Biochemist: The target is the toxin Doc from Actinomycetes: MHYLTLPQLLNLAERLGAAEVRDYGLLDSALARPQSSVFGQDAYPDVWQKAAALMESLARNHALVDGNKRLSWYATWVFLHLNGHPLDADFDVDEAEAFVLDVCQGALDVPKIAAQLPRFAR

The starting antibody Fv, numbered sequentially along each chain, is: VH: QVQLVESGGGVVQPGRSLRLSCAASGFTYDLAEMHWVRQAPGKGLEWVAIISFLSFEKYYADSVKGRFTISRDNSKNTLHLQMNSLRAEDTAIYYCARFVVIYLPGENDDDVYVWGQGTTVTVSS VL: QSVLTQPPSVSEAPRQRVTISCSGSSSNIGYNSVNWYQQFPGKAPKLLIYYNNERPSGVSDRFSGSKSGTSASLAISGLQSEDEAYYYCAAFDSSLYGDVFGGGTKLTVL

How does it sit?

Structural biologist: Every structure and outcome here is computed, with no experiment behind it. The Fv covers a largely helical face. Target Arg15 forms salt bridges with heavy-chain Glu33 and light-chain Asp99, while heavy-chain Phe99 rests against it. Heavy-chain Phe53, Leu54 and Ile102 cover a hydrophobic patch including target Leu12, Tyr74, Trp77 and Val78. Light-chain Ser33 hydrogen-bonds to target Glu14.

Biochemist: Up, down or flat: what do heavy-chain phenylalanine 56 to tryptophan and isoleucine 102 to arginine do to predicted binding?

Structural biologist: Down. Neither ring at 56 finds a steady contact. Ile102 packs against target Gln8 and Val78, whereas arginine only grazes target Asn11. That lost packing may be the cost, though the edits come together. The start remains the working design.

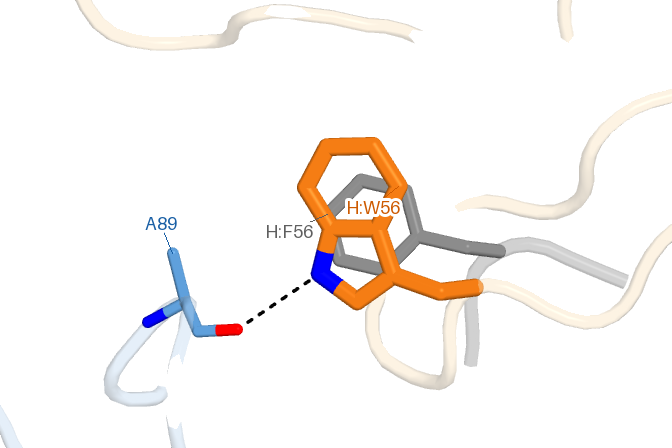
Heavy-chain phenylalanine 56 to tryptophan near target Ala89, with the old side chain gray, the new one orange and target residues blue. In every panel, a dashed line is a polar contact in that particular model; only those that persist from model to model count as bonds in the text.

Biochemist: If we swap heavy-chain phenylalanine 99 to tyrosine, does the modelled hold change?

Structural biologist: Not really, so phenylalanine stays. Either ring lies against target Arg15. The added hydroxyl hydrogen-bonds to target Asn11, to no evident benefit.

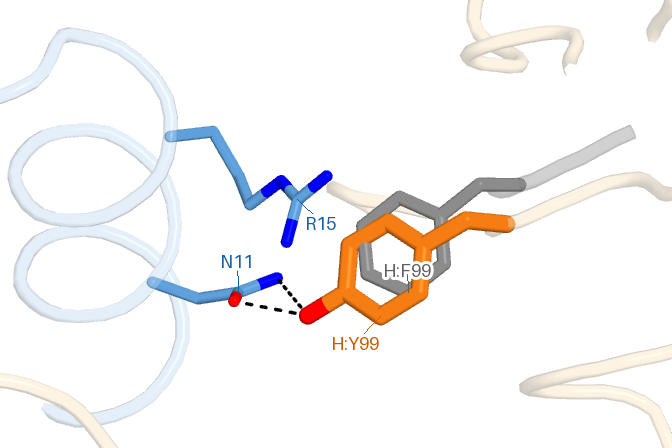
Heavy-chain phenylalanine 99 to tyrosine, with target Asn11 and Arg15.

Biochemist: True or false: with heavy-chain tyrosine 103 to lysine and light-chain aspartate 99 to glutamate, predicted binding roughly matches the working design's.

Structural biologist: True, and neither is kept. Position 103 goes from brushing target Gln8 to brushing target Leu82. Glutamate preserves the salt bridge to target Arg15, so either acid seems to serve.

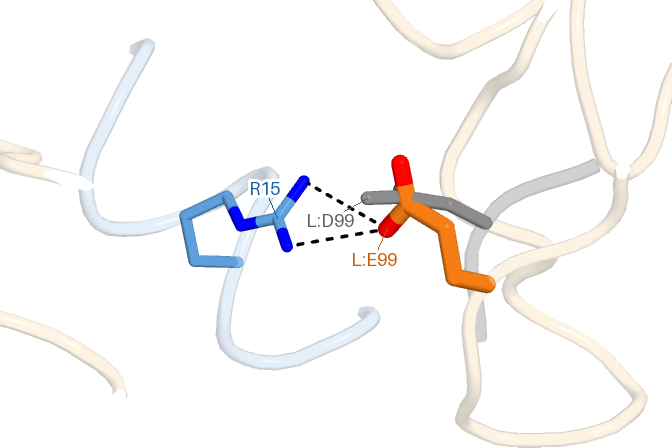
Light-chain aspartate 99 to glutamate, with target Arg15.

Biochemist: If heavy-chain serine 55 to arginine and phenylalanine 56 to tyrosine were the only differences, would predicted binding stay the same?

Structural biologist: Yes, about the same, so the working design stands. Neither original residue has a steady contact. Arg55 skims target Ala89, and Tyr56 settles against target Tyr74, Phe91 and Val93. The contacts don't explain why that brings no gain.

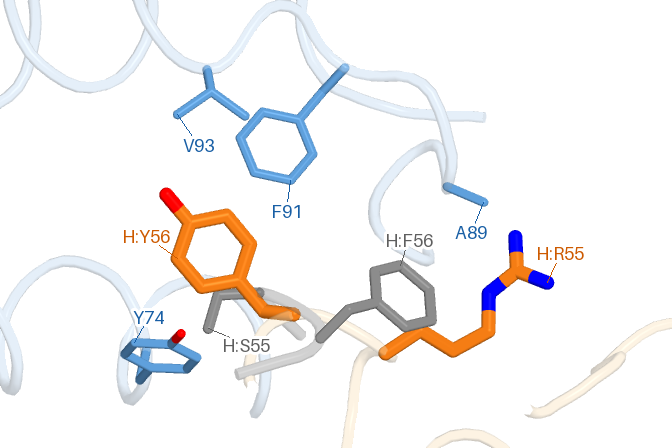
Heavy-chain serine 55 to arginine and phenylalanine 56 to tyrosine, with target Tyr74, Ala89, Phe91 and Val93.

Biochemist: What's the predicted outcome of light-chain phenylalanine 92 to threonine?

Structural biologist: A reduction, so it is dropped. The ring lies on target Gly17, and threonine trades that for a hydrogen bond to target Arg15. The small side chain probably covers too little surface.

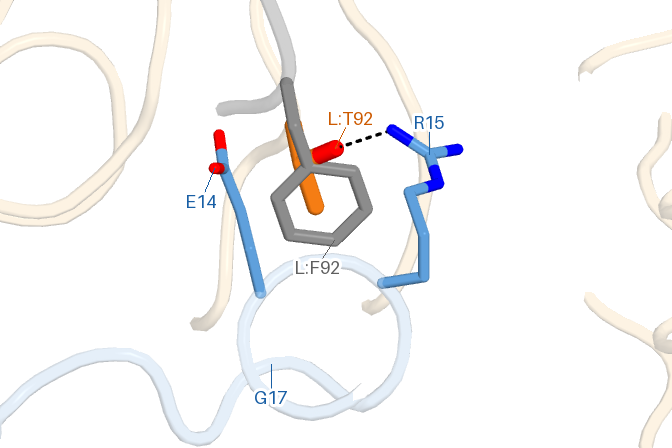
Light-chain phenylalanine 92 to threonine, with target Glu14, Arg15 and Gly17.

Biochemist: Light-chain tyrosine 51 to aspartate with phenylalanine 92 to arginine: is predicted binding up, down or flat?

Structural biologist: Up, and this mutant becomes the working design. Position 51 has no steady contact either way. Arg92 gives up the ring's contact with target Gly17 to lie along target Arg15 and hydrogen-bond to its backbone. That may outweigh having like charges close together, though neither edit is tested alone. Heavy-chain Phe53 also gains target Leu16.

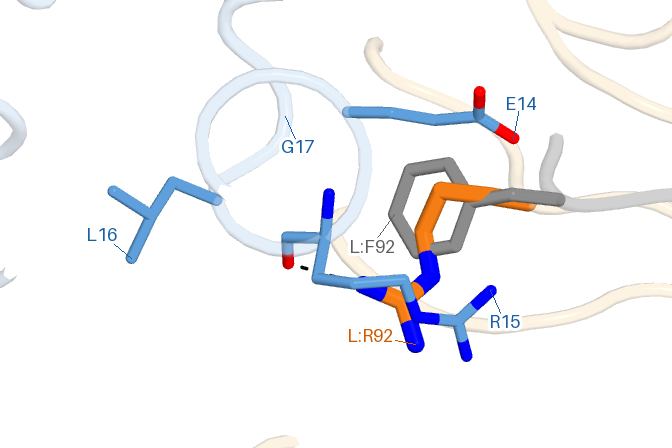
Light-chain phenylalanine 92 to arginine, with target Glu14, Arg15, Leu16 and Gly17.

Biochemist: Does swapping heavy-chain phenylalanine 99 to aspartate alter the modelled grip?

Structural biologist: Yes, it loosens, so phenylalanine stays. Aspartate replaces ring packing on target Arg15 with a salt bridge, but light-chain Asp99 loses its own bridge and light-chain Arg92 its packing there. An extra acid seems to compete with the existing partners, which tyrosine's ring leaves in place.

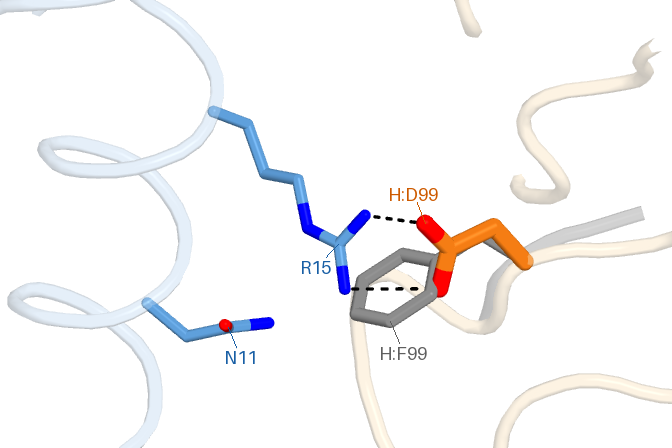
Heavy-chain phenylalanine 99 to aspartate, with target Asn11 and Arg15.

Biochemist: Claim: light-chain arginine 92 to leucine with aspartate 99 to alanine leaves predicted binding about equal. True or false?

Structural biologist: False; it is far worse, and discarded. The mutant has no reliable placement, so I can't describe new contacts. Both original residues engage target Arg15, and removing the backbone hydrogen bond and salt bridge together plausibly undoes that anchor.

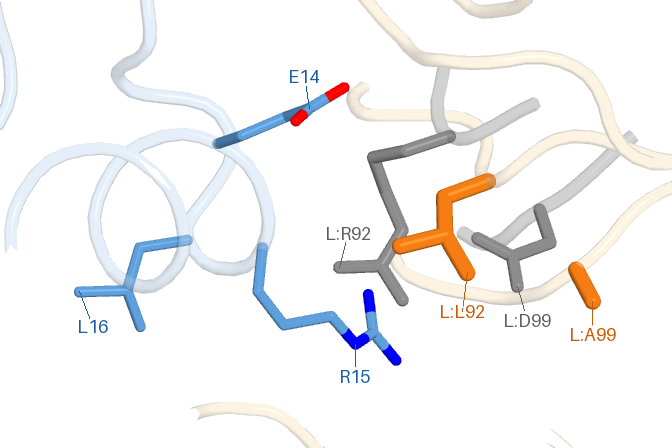
Light-chain arginine 92 to leucine and aspartate 99 to alanine, with target Glu14, Arg15 and Leu16.

Biochemist: With only heavy-chain leucine 54 to asparagine and proline 105 to tyrosine changed, would predicted binding remain the same?

Structural biologist: No, it would decrease, so both are left behind. Leu54 sits against target Tyr74, Trp77 and Val78; asparagine keeps Tyr74 and reaches Leu87 but loses the others. Position 105 shifts from grazing target Gln8 to grazing His81 and Leu82. A polar amide probably suits this greasy patch poorly, though the tyrosine may contribute.

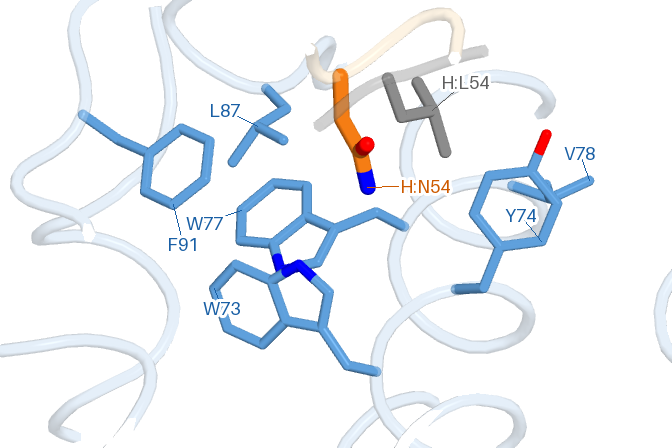
Heavy-chain leucine 54 to asparagine, with target Tyr74, Trp77, Val78 and Leu87.

Biochemist: What does light-chain serine 33 to proline do to predicted binding?

Structural biologist: It brings a large reduction, so serine stays. Serine hydrogen-bonds to target Glu14 through both backbone and side chain, while proline merely rests against it. Proline has neither an amide hydrogen nor a hydroxyl, which likely explains the drop.

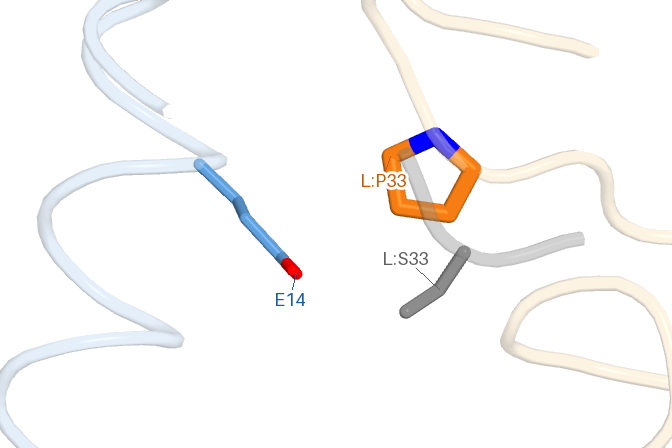
Light-chain serine 33 to proline, with target Glu14.

Biochemist: Up, down or flat in the prediction: light-chain arginine 92 to alanine with serine 94 to phenylalanine?

Structural biologist: Down, and neither carries forward. Alanine hardly reaches target Arg15, losing arginine's packing and hydrogen bond. Ser94 fits against target Gly17, which phenylalanine only brushes. Either loss could matter.

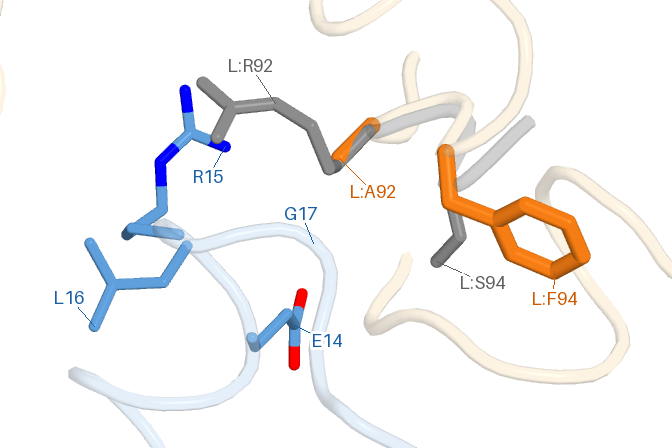
Light-chain arginine 92 to alanine and serine 94 to phenylalanine, with target Glu14, Arg15, Leu16 and Gly17.

Biochemist: If we swap heavy-chain phenylalanine 53 to leucine, is the modelled hold any different?

Structural biologist: Yes, it holds better, and this is now the working design. Leucine keeps target Leu12 and Tyr74 but gives up Leu16 and Val78. Meanwhile, heavy-chain Ser52 gains a hydrogen bond to target Tyr74, and heavy-chain Phe56 packs against that tyrosine and target Phe91. The smaller side chain may let its loop settle better.

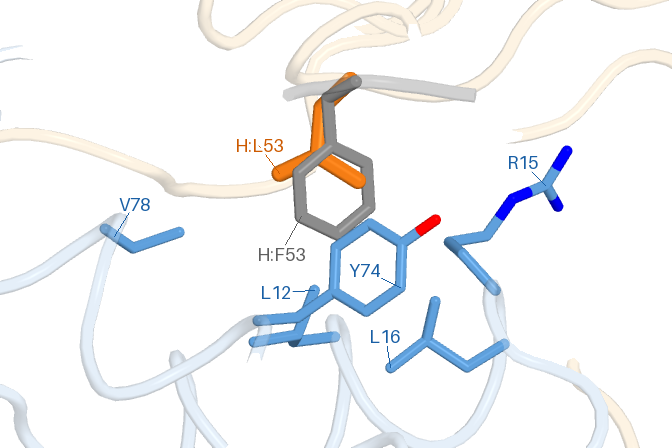
Heavy-chain phenylalanine 53 to leucine, with target Leu12, Leu16, Tyr74 and Val78.

Biochemist: True or false: heavy-chain glutamate 33 to leucine with tyrosine 59 to glycine gives about equal predicted binding.

Structural biologist: False; it is worse, and the working design stands. The salt bridge to target Arg15 disappears, leucine meets target Leu16 instead, and the Fv sits differently. Position 59 has no steady contact in either design, so I suspect the lost charge, although glycine could also loosen the chain.

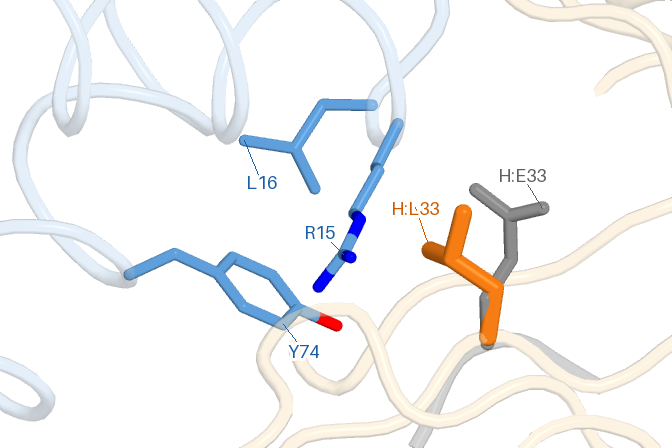
Heavy-chain glutamate 33 to leucine, with the old binder laid onto the new pose and target Arg15, Leu16 and Tyr74.

Biochemist: If heavy-chain serine 52 to threonine and phenylalanine 56 to isoleucine were the only differences, would predicted binding hold steady?

Structural biologist: No, it would increase, and both are kept. Threonine retains the hydrogen bond to target Tyr74 and adds packing against it. Isoleucine keeps target Tyr74 and Phe91, trading Val93 for Trp73 and Leu87. These branched side chains may fit the aromatic surface more snugly, but their shares can't be separated.

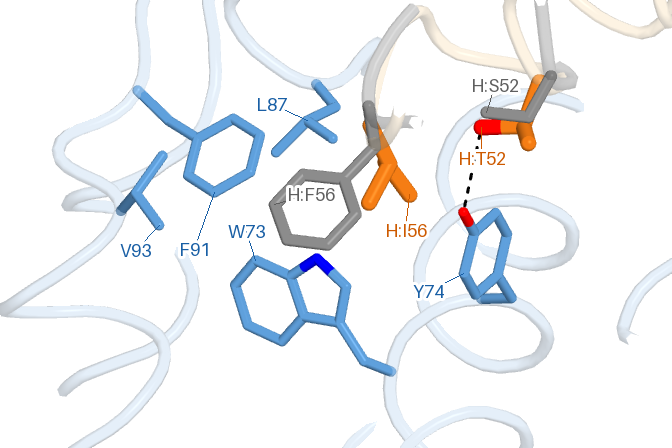
Heavy-chain serine 52 to threonine and phenylalanine 56 to isoleucine, with target Trp73, Tyr74, Leu87, Phe91 and Val93.

Biochemist: Which design is best overall?

Structural biologist: That mutant, with heavy-chain Thr52, Leu53 and Ile56 and light-chain Asp51 and Arg92. It is predicted to bind far better than the start, with a confidently modelled interface.

Its sequence is: VH: QVQLVESGGGVVQPGRSLRLSCAASGFTYDLAEMHWVRQAPGKGLEWVAIITLLSIEKYYADSVKGRFTISRDNSKNTLHLQMNSLRAEDTAIYYCARFVVIYLPGENDDDVYVWGQGTTVTVSS VL: QSVLTQPPSVSEAPRQRVTISCSGSSSNIGYNSVNWYQQFPGKAPKLLIYDNNERPSGVSDRFSGSKSGTSASLAISGLQSEDEAYYYCAARDSSLYGDVFGGGTKLTVL

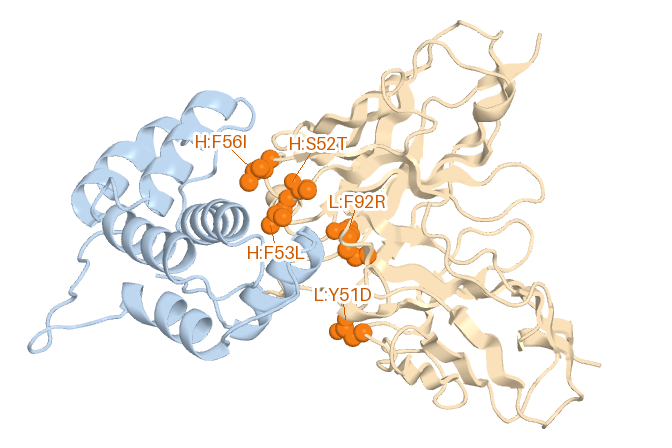
The whole final complex, with the target pale blue, the binder pale orange and side chains that differ from the start as orange spheres.

Biochemist: So what does this target want from a binder?

Structural biologist: The predictions favor surrounding target Arg15 with acids at heavy-chain 33 and light-chain 99, an aromatic ring at heavy-chain 99, and a long side chain that reaches its backbone, like light-chain Arg92. Target Glu14 suits the hydrogen-bond donors of light-chain Ser33.

On the hydrophobic patch around target Tyr74, they favor medium-sized aliphatic residues at heavy-chain 53, 54, 56 and 102, with threonine at 52, though only Leu53 is tested alone.

They argue against proline at light-chain 33, an acid at heavy-chain 99 and small residues at light-chain 92. On evidence from paired edits, also avoid removing the acids around target Arg15 or putting polar side chains at heavy-chain 54 and 102.